User: The target is an SH2 domain-containing protein from Poeciliinae.

Target sequence: METEGAAVRSIYYGRIGSKVTEKLLEMFGRDGSFLLRDSETVPGAYCLCVRKAPFVHTYRLERDGGGWYLQDLRGRLLRFGTVESLINHYRSHPTCHQGVAPLSIPLDRAMVPSNWIQGLVYMEMNGGSSQSGQ

Starting nanobody: QVQLVETGGGLVQAGGSLRLSCAASGNTFNIRYMGWYRQAPGKQRELVAAISSSGFAHYADSVQGRFTISRDNAKNAVYLQMNSLTPEDTAVYFCNAISREDDDSPEWYNYWGQGTQVTVSS

A model of the two together, with the target as the first chain:
């Protein structure tokens, strides 16, 4: 992510996990809000996460010799030289790619208080919150 | 892996209220969303309301302002308070839970209750 432009870095939240991601998009986003995080299961991969009520949708973002691509899309896999160009493509062509929720509103890290992120990550490290009931 | 049990359905006059309850049991650790769907005779099952584990709620347009979904994570339960009921709300109401075992996968596992009848007389 450090080799990407400011537009990608501003929505990259690092290793926050899927539960924290869902809470962030629910609390600070709206329908069409999206962010980027580390994959919890595949080292070196990322997740593009998009709110489309009532759910938060997750798309694994991976790289191979041909470039960056979203996994789990039906049909042809499009590859991009940068994560920014991938995101710009799916924002510009929301109806051309089955299975990708609309990427409307980047959830900029500046819009999220840092103490909220730290608090949510801490709660997940301690086996969940009372709000999760798990 | 997950069992859902609904209670609270019944017969009510138009303008009245009902409260539906649903408790989840079994492997509840990965439940991300709980909700209510309904199905009237001859119609497709439709979403009524859904709520995330953090308490964020979404409602169908037809029930917005009249129904309230809530969730008790300690009891693994979800509730639907239904106010200002009309005959058009008559349906079987199904509890739903959605889990995801792979945090990076778009795949969802859906669990359904047996349903509870709500009948609104005019």
């Amino acid at each position: 992510m450090e080799t990407e432009g400011a537009a990608v870095r501003s929505i990259y939240y690092g290793r926050i996990g899927s539960k924290v991601t869902e809470k962030l998009l629910e609390m600070f986003g709206r329908d069409g809000s999206f962010l980027l995080r580390d994959s919890e299961t595949v080292p070196g991969a990322y997740c593009l996460c998009v709110r489309k009520a009532p759910f938060v949708h997750t798309y694994r973002l991976e790289r191979d010799g041909g470039g960056w691509y979203l996994q789990d899309l039906r049909g042809r896999l499009l590859r991009f030289g940068t994560v920014e160009s991938l995101i710009n493509h799916y924002r510009s062509h929301p109806t051309c790619h089955q299975g990708v929720a609309p990427l409307s509103i980047p959830l900029d890290r500046a819009m999220v208080p840092s103490n909220w992120i730290q608090g949510l990550v801490y709660m997940e490290m301690n086996g969940g919150s009372s709000q999760s009931g798990q | 892996q997950v069992q859902l049990v609904e209670t609270g359905g019944g017969l009510v006059q138009a303008g009245g209220s009902l409260r539906l309850s649903c408790a989840a049991s079994g492997n509840t650790f990965n439940i991300r969303y709980m909700g209510w769907y309904r199905q009237a005779p001859g119609k497709q099952r439709e979403l009524v309301a859904a709520i995330s584990s953090s308490g964020f709620a979404h409602y169908a347009d037809s029930v917005q302002g009249r129904f309230t979904i809530s969730r008790d994570n300690a009891k693994n339960a979800v509730y639907l308070q239904m106010n200002s009921l009309t005959p058009e709300d008559t349906a079987v109401y199904f509890c739903n839970a959605i889990s995801r075992e792979d945090d990076d996968s778009p795949e969802w596992y859906n669990y359904w209750g047996q349903g509870t009848q709500v009948t609104v007389s005019s």

Reply: All structures and outcomes here are computed predictions, with no binding measurements behind them.

User: Numbering each chain sequentially, what does changing the nanobody's tyrosine 33 to histidine do?

Reply: Predicted binding is much weaker. In CDR1, Tyr33 rests against target Phe55 and hydrogen-bonds to the backbone of target Val56. The histidine variant has no reliable pose, perhaps because its shorter side chain cannot do both jobs.

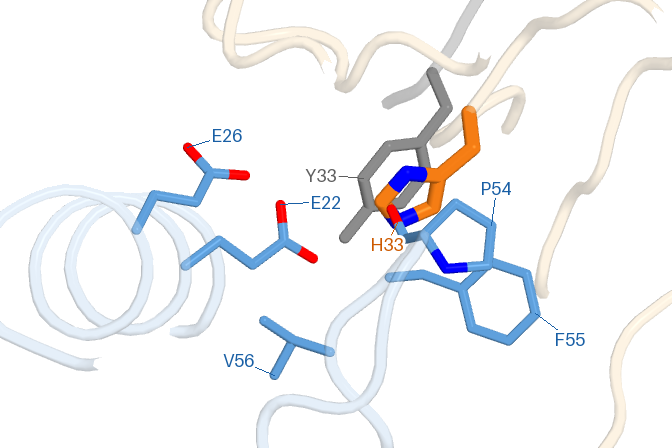
Tyrosine 33 (gray) to histidine (orange), with target Phe55 and Val56 in blue. Dashes in these pictures mark polar contacts in a single prediction; only those that persist from model to model count as bonds in the text.

User: What about serine 52 to tyrosine?

Reply: It is far inferior by the score. Ser52 in CDR2 hydrogen-bonds to target Glu26. With tyrosine the placement becomes uncertain, suggesting too little room for a ring.

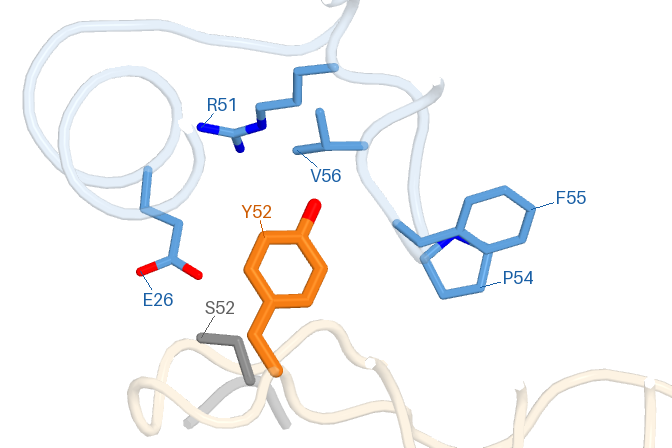
Serine 52 to tyrosine, with target Glu26 and Arg51.

User: And serine 52 to asparagine?

Reply: Predicted binding is about the same. Nanobody positions 52 and 54 lose their hydrogen bonds to target Glu26, while its Tyr33 gains one to target Glu22. A small polar residue seems tolerable, but serine stays.

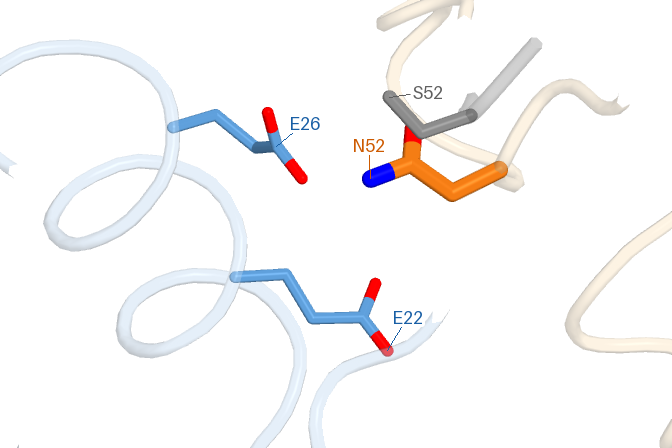
Serine 52 to asparagine, with target Glu22 and Glu26.

User: How does serine 54 to arginine fare?

Reply: The modelled interaction gets much weaker. Ser54 in CDR2 touches target Lys23 and hydrogen-bonds to target Glu26. Arginine leaves no dependable pose, possibly because it brings bulk and positive charge beside that lysine.

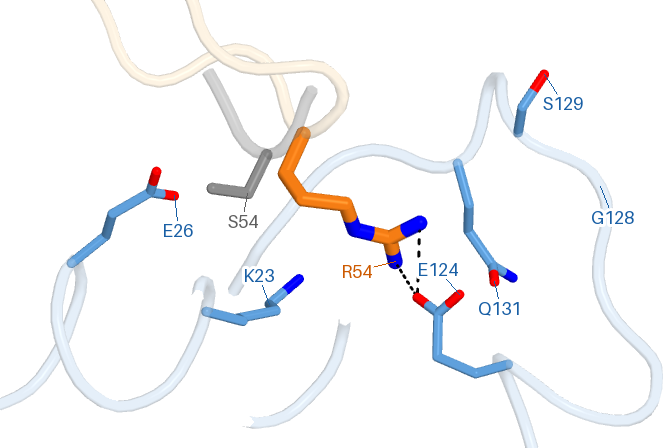
Serine 54 to arginine, with target Lys23 and Glu26.

User: Suppose a step combines serine 54 to glutamine with aspartate 104 to isoleucine?

Reply: Predicted binding is far weaker, and the pose is uncertain. Asp104 in CDR3 forms a salt bridge with target Arg37 and hydrogen bonds along the target's Ser39 to Thr41 loop. Isoleucine's side chain can do neither, though glutamine may share the blame.

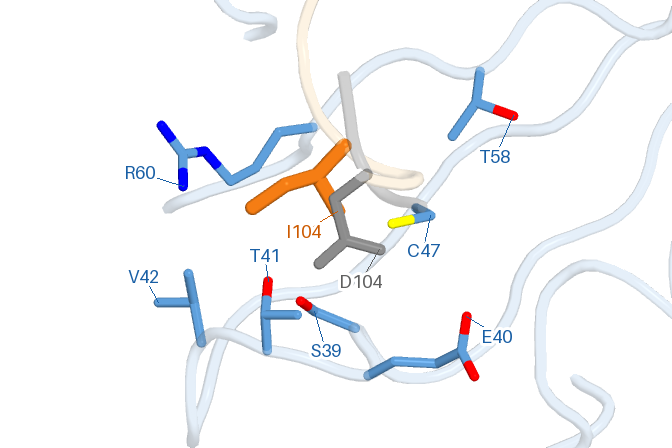
Aspartate 104 to isoleucine, with target Ser39, Glu40 and Thr41.

User: What happens with aspartate 102 to glycine?

Reply: It is level by the score, so aspartate stays. This CDR3 residue only grazes target Thr41 and Arg60. With glycine, nanobody Asp103 and Asp104 gain salt bridges while its Arg100 loses hydrogen bonds, changes that may cancel out.

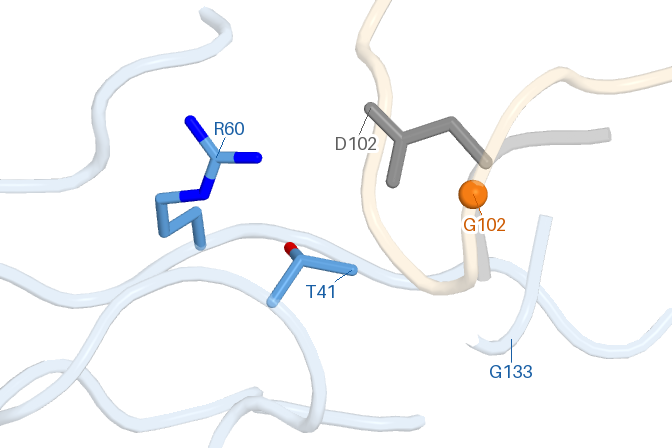
Aspartate 102 to glycine, with target Thr41 and Arg60.

User: And phenylalanine 29 to leucine?

Reply: The modelled interaction hardly changes. Phe29 in CDR1 merely brushes target Lys19, and leucine makes no lasting contact, so little seems at stake. Phenylalanine remains.

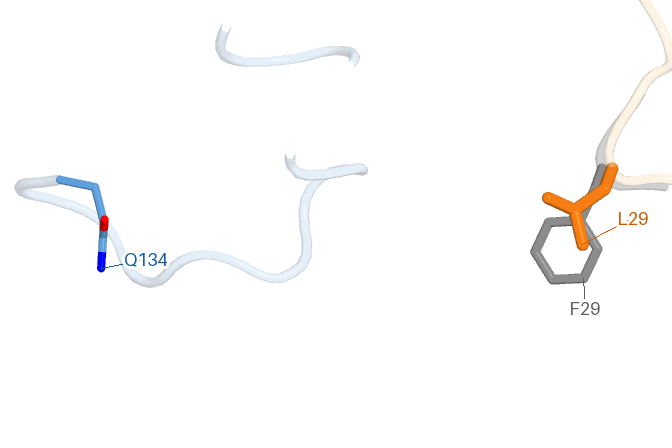
Phenylalanine 29 to leucine, with target Gln134.

User: What does aspartate 103 to tyrosine do?

Reply: Predicted binding is weaker. Asp103 in CDR3 hydrogen-bonds to target Ser18 and, through its own backbone, to target Arg37. The variant cannot be placed reliably; a large ring may fit this polar spot poorly.

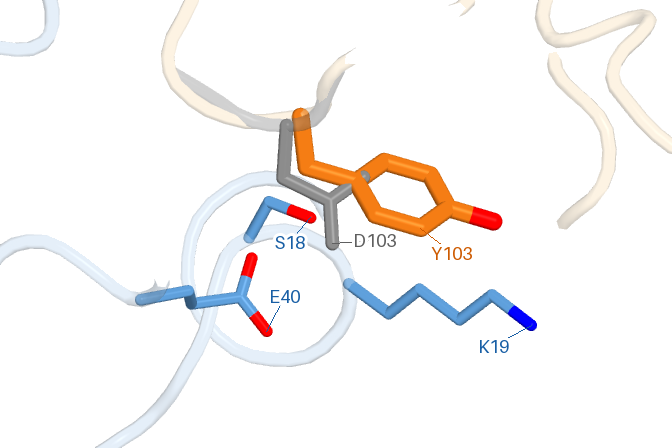
Aspartate 103 to tyrosine, with target Ser18, Lys19 and Glu40.

User: How about serine 53 to arginine?

Reply: Predicted binding is much stronger, making this the best design so far. Ser53 in CDR2 has no stable partner, whereas arginine reaches a target helix, hydrogen-bonding to Ser18, lying against Lys19 and forming a salt bridge with Glu22. Its length and charge probably explain the gain, even though nanobody Arg32 gives up its contacts with that serine and lysine.

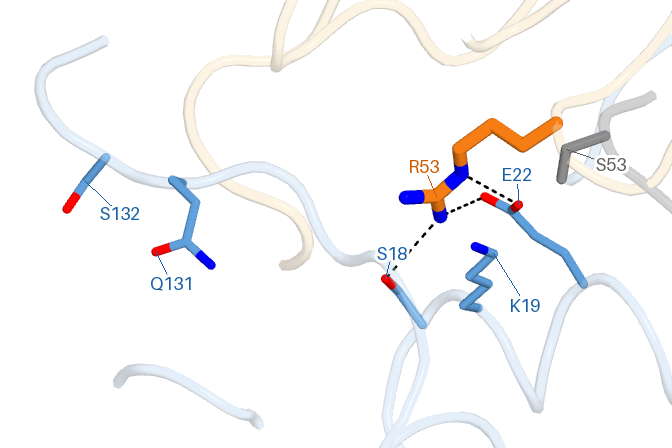
Serine 53 to arginine, with target Ser18, Lys19 and Glu22.

User: Building on that, proline 106 to tyrosine?

Reply: The two are comparable by the score, and proline stays. Either residue in this CDR3 position lies against target Tyr59 and Asp72. Tyrosine adds a hydrogen bond to the backbone of target Gln98, without evident benefit.

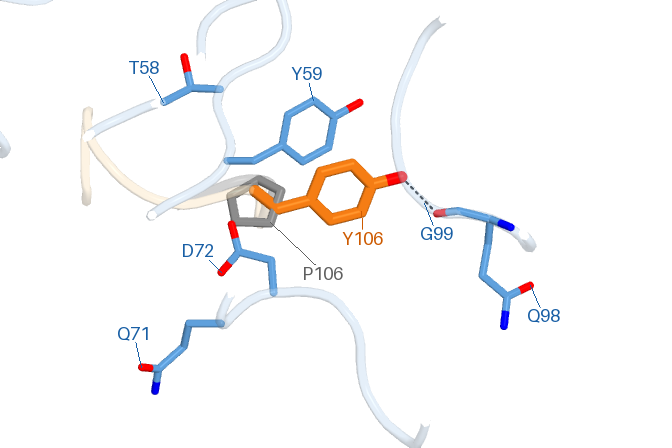
Proline 106 to tyrosine, with target Tyr59, Asp72 and Gln98.

User: What about aspartate 103 to threonine?

Reply: The modelled interaction gets weaker. Threonine still touches target Ser18 but loses the hydrogen bond to it, bonding to target Glu40 instead. Aspartate's bond to the serine may be worth more than relief from the glutamate's like charge.

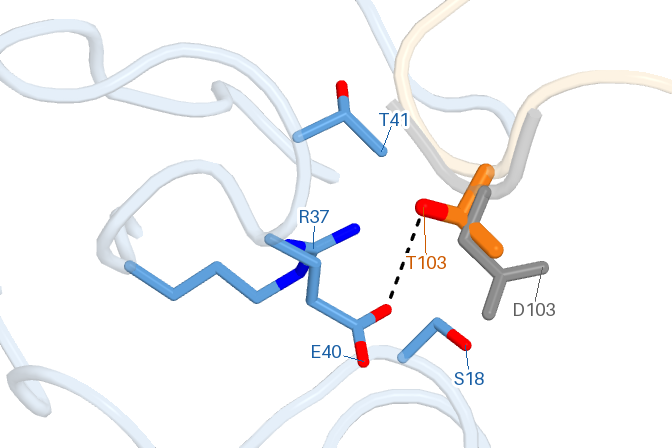
Aspartate 103 to threonine, with target Ser18, Arg37 and Glu40.

User: And phenylalanine 29 to lysine?

Reply: Predicted binding is essentially unchanged. Neither residue keeps hold of the target in this design, and the replacement is not retained.

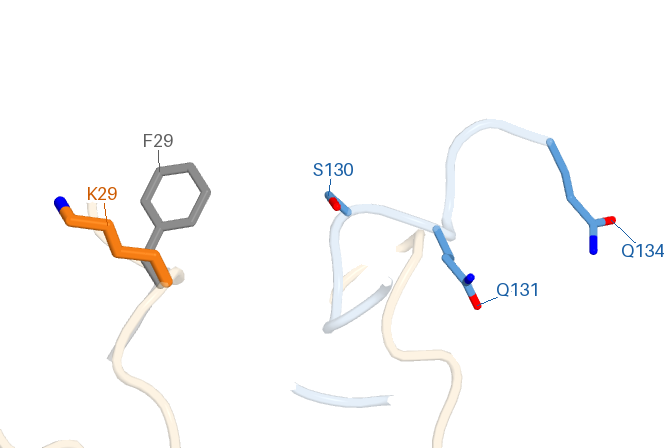
Phenylalanine 29 to lysine, with target Ser130, Gln131 and Gln134.

User: How does phenylalanine 56 to tryptophan fare?

Reply: It is inferior by the score. Phe56 in CDR2 sits against target Glu26 and Arg51. Tryptophan keeps both and adds target Ala53, Pro54 and Phe55, so the contacts do not explain the decline.

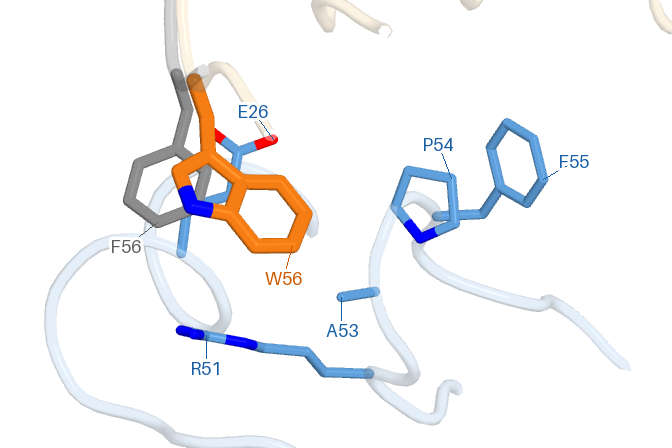
Phenylalanine 56 to tryptophan, with target Glu26, Arg51 and Pro54.

User: What if a step pairs isoleucine 98 to valine with arginine 100 to lysine?

Reply: The modelled interaction gets stronger, and both CDR3 replacements carry forward. Valine preserves the hydrophobic contact with target Phe55, while lysine drops arginine's hydrogen bond to target Thr58. That offers no clear cause, and neither replacement can be credited alone.

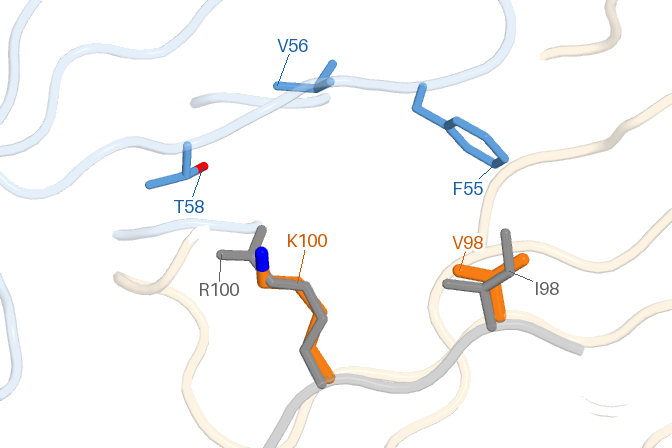
Isoleucine 98 to valine and arginine 100 to lysine, with target Phe55 and Thr58.

User: What does aspartate 102 to glycine do in this design?

Reply: Predicted binding is weaker this time. Asp102 now has a salt bridge with target Arg60, which glycine removes. Nanobody Asp104 picks up that arginine but loses its bridge to target Arg37. A once neutral replacement can apparently become costly when the residue has acquired a partner.

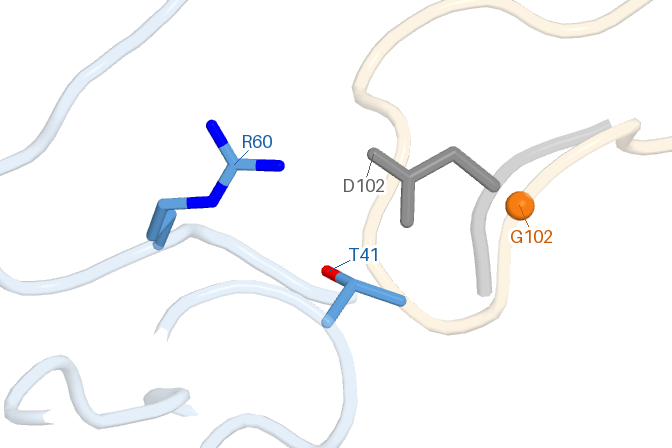
Aspartate 102 to glycine, with target Thr41 and Arg60.

User: And tryptophan 108 to methionine?

Reply: It is superior by the score and joins the best design so far. Trp108 in CDR3 touches target Phe55, Val56 and His57, while methionine touches only Phe55. A flexible hydrophobic chain may fit that ring more comfortably, though the contacts alone do not show why.

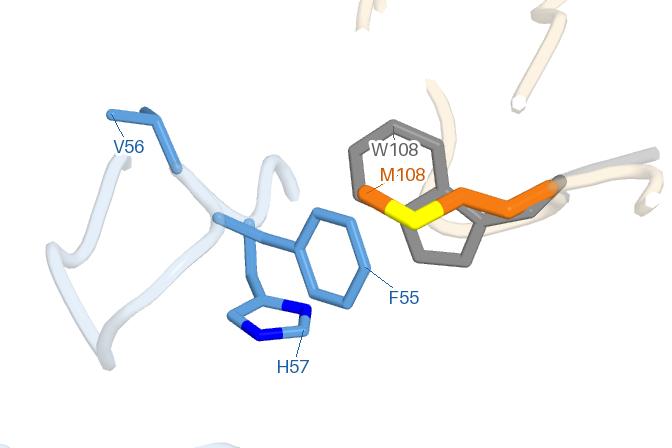
Tryptophan 108 to methionine, with target Phe55, Val56 and His57.

User: How about tyrosine 33 to histidine together with arginine 53 to tryptophan?

Reply: The modelled interaction gets far weaker. Histidine still meets target Phe55 but loses the hydrogen bond to the Val56 backbone. Tryptophan keeps target Lys19 but loses the bonds to Ser18 and Glu22 on that helix. Both polar losses plausibly contribute.

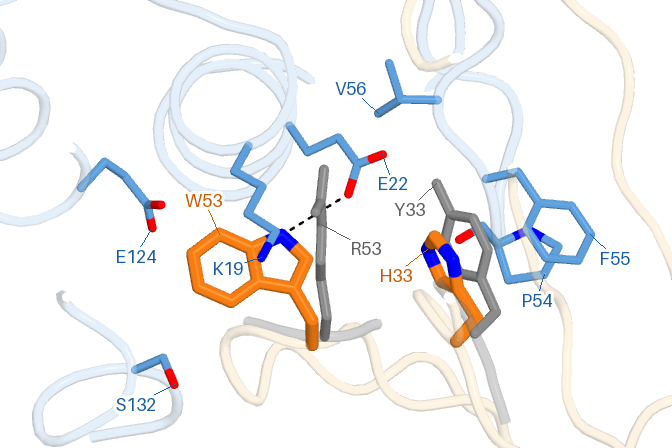
Tyrosine 33 to histidine and arginine 53 to tryptophan, with target Lys19, Glu22, Phe55 and Val56.

User: And arginine 53 to tryptophan with lysine 100 to leucine?

Reply: Predicted binding is weaker. Tryptophan hydrogen-bonds to target Glu22 but cannot form a salt bridge, and nanobody Arg32 takes over Arg53's contacts. Position 100 only skims the target either way, so losing Arg53 is the likelier cause, although this step does not isolate it.

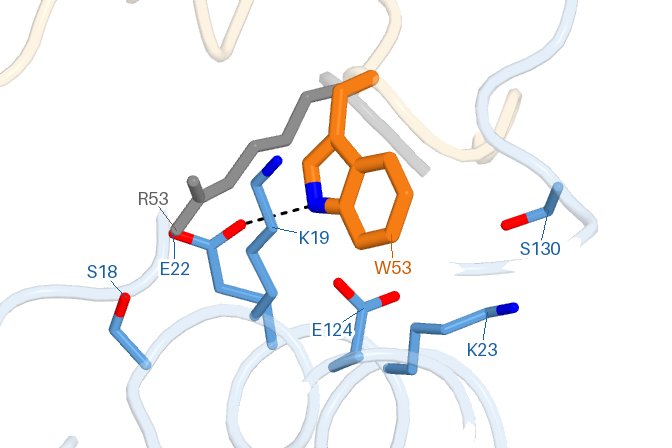
Arginine 53 to tryptophan, with target Ser18, Lys19 and Glu22.

User: Which design is best overall, and what does this target want?

Reply: The best carries serine 53 to arginine, isoleucine 98 to valine, arginine 100 to lysine and tryptophan 108 to methionine. Its predicted binding is much stronger than the starting nanobody's, and its interface is modelled with confidence.

Its sequence: QVQLVETGGGLVQAGGSLRLSCAASGNTFNIRYMGWYRQAPGKQRELVAAISRSGFAHYADSVQGRFTISRDNAKNAVYLQMNSLTPEDTAVYFCNAVSKEDDDSPEMYNYWGQGTQVTVSS

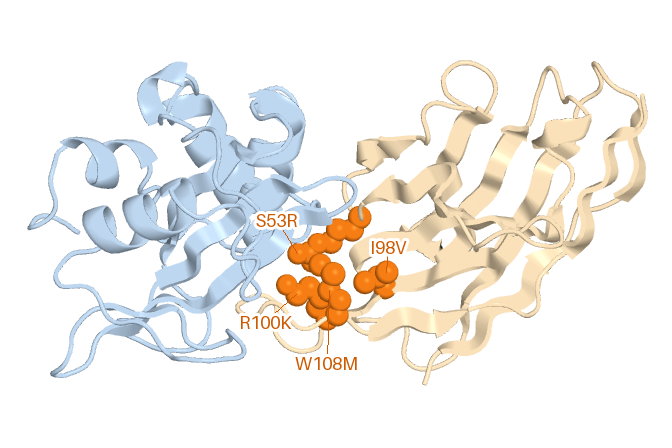
The whole final complex, with the target pale blue, the nanobody pale orange and the changed side chains as orange spheres.

The predictions favor a long, positive arginine at nanobody position 53, facing target Ser18, Lys19 and Glu22. They also favor aspartates at 102 to 104, which engage target Arg37, Arg60, Ser18 and the Ser39 to Thr41 loop. Around target Phe55, they prefer nanobody Tyr33, with its hydrogen bond to the target backbone, and the moderately sized hydrophobic Val98 and Met108. Near target Glu26, they favor small polar residues at nanobody positions 52 and 54, and phenylalanine at 56.

They argue against bulky replacements at nanobody positions 52, 54 and 103, tryptophan at 56, histidine at 33, and stripping the aspartates from CDR3. The replacements tried at 29 and 106 make little difference, and extra contacts alone do not ensure stronger predicted binding.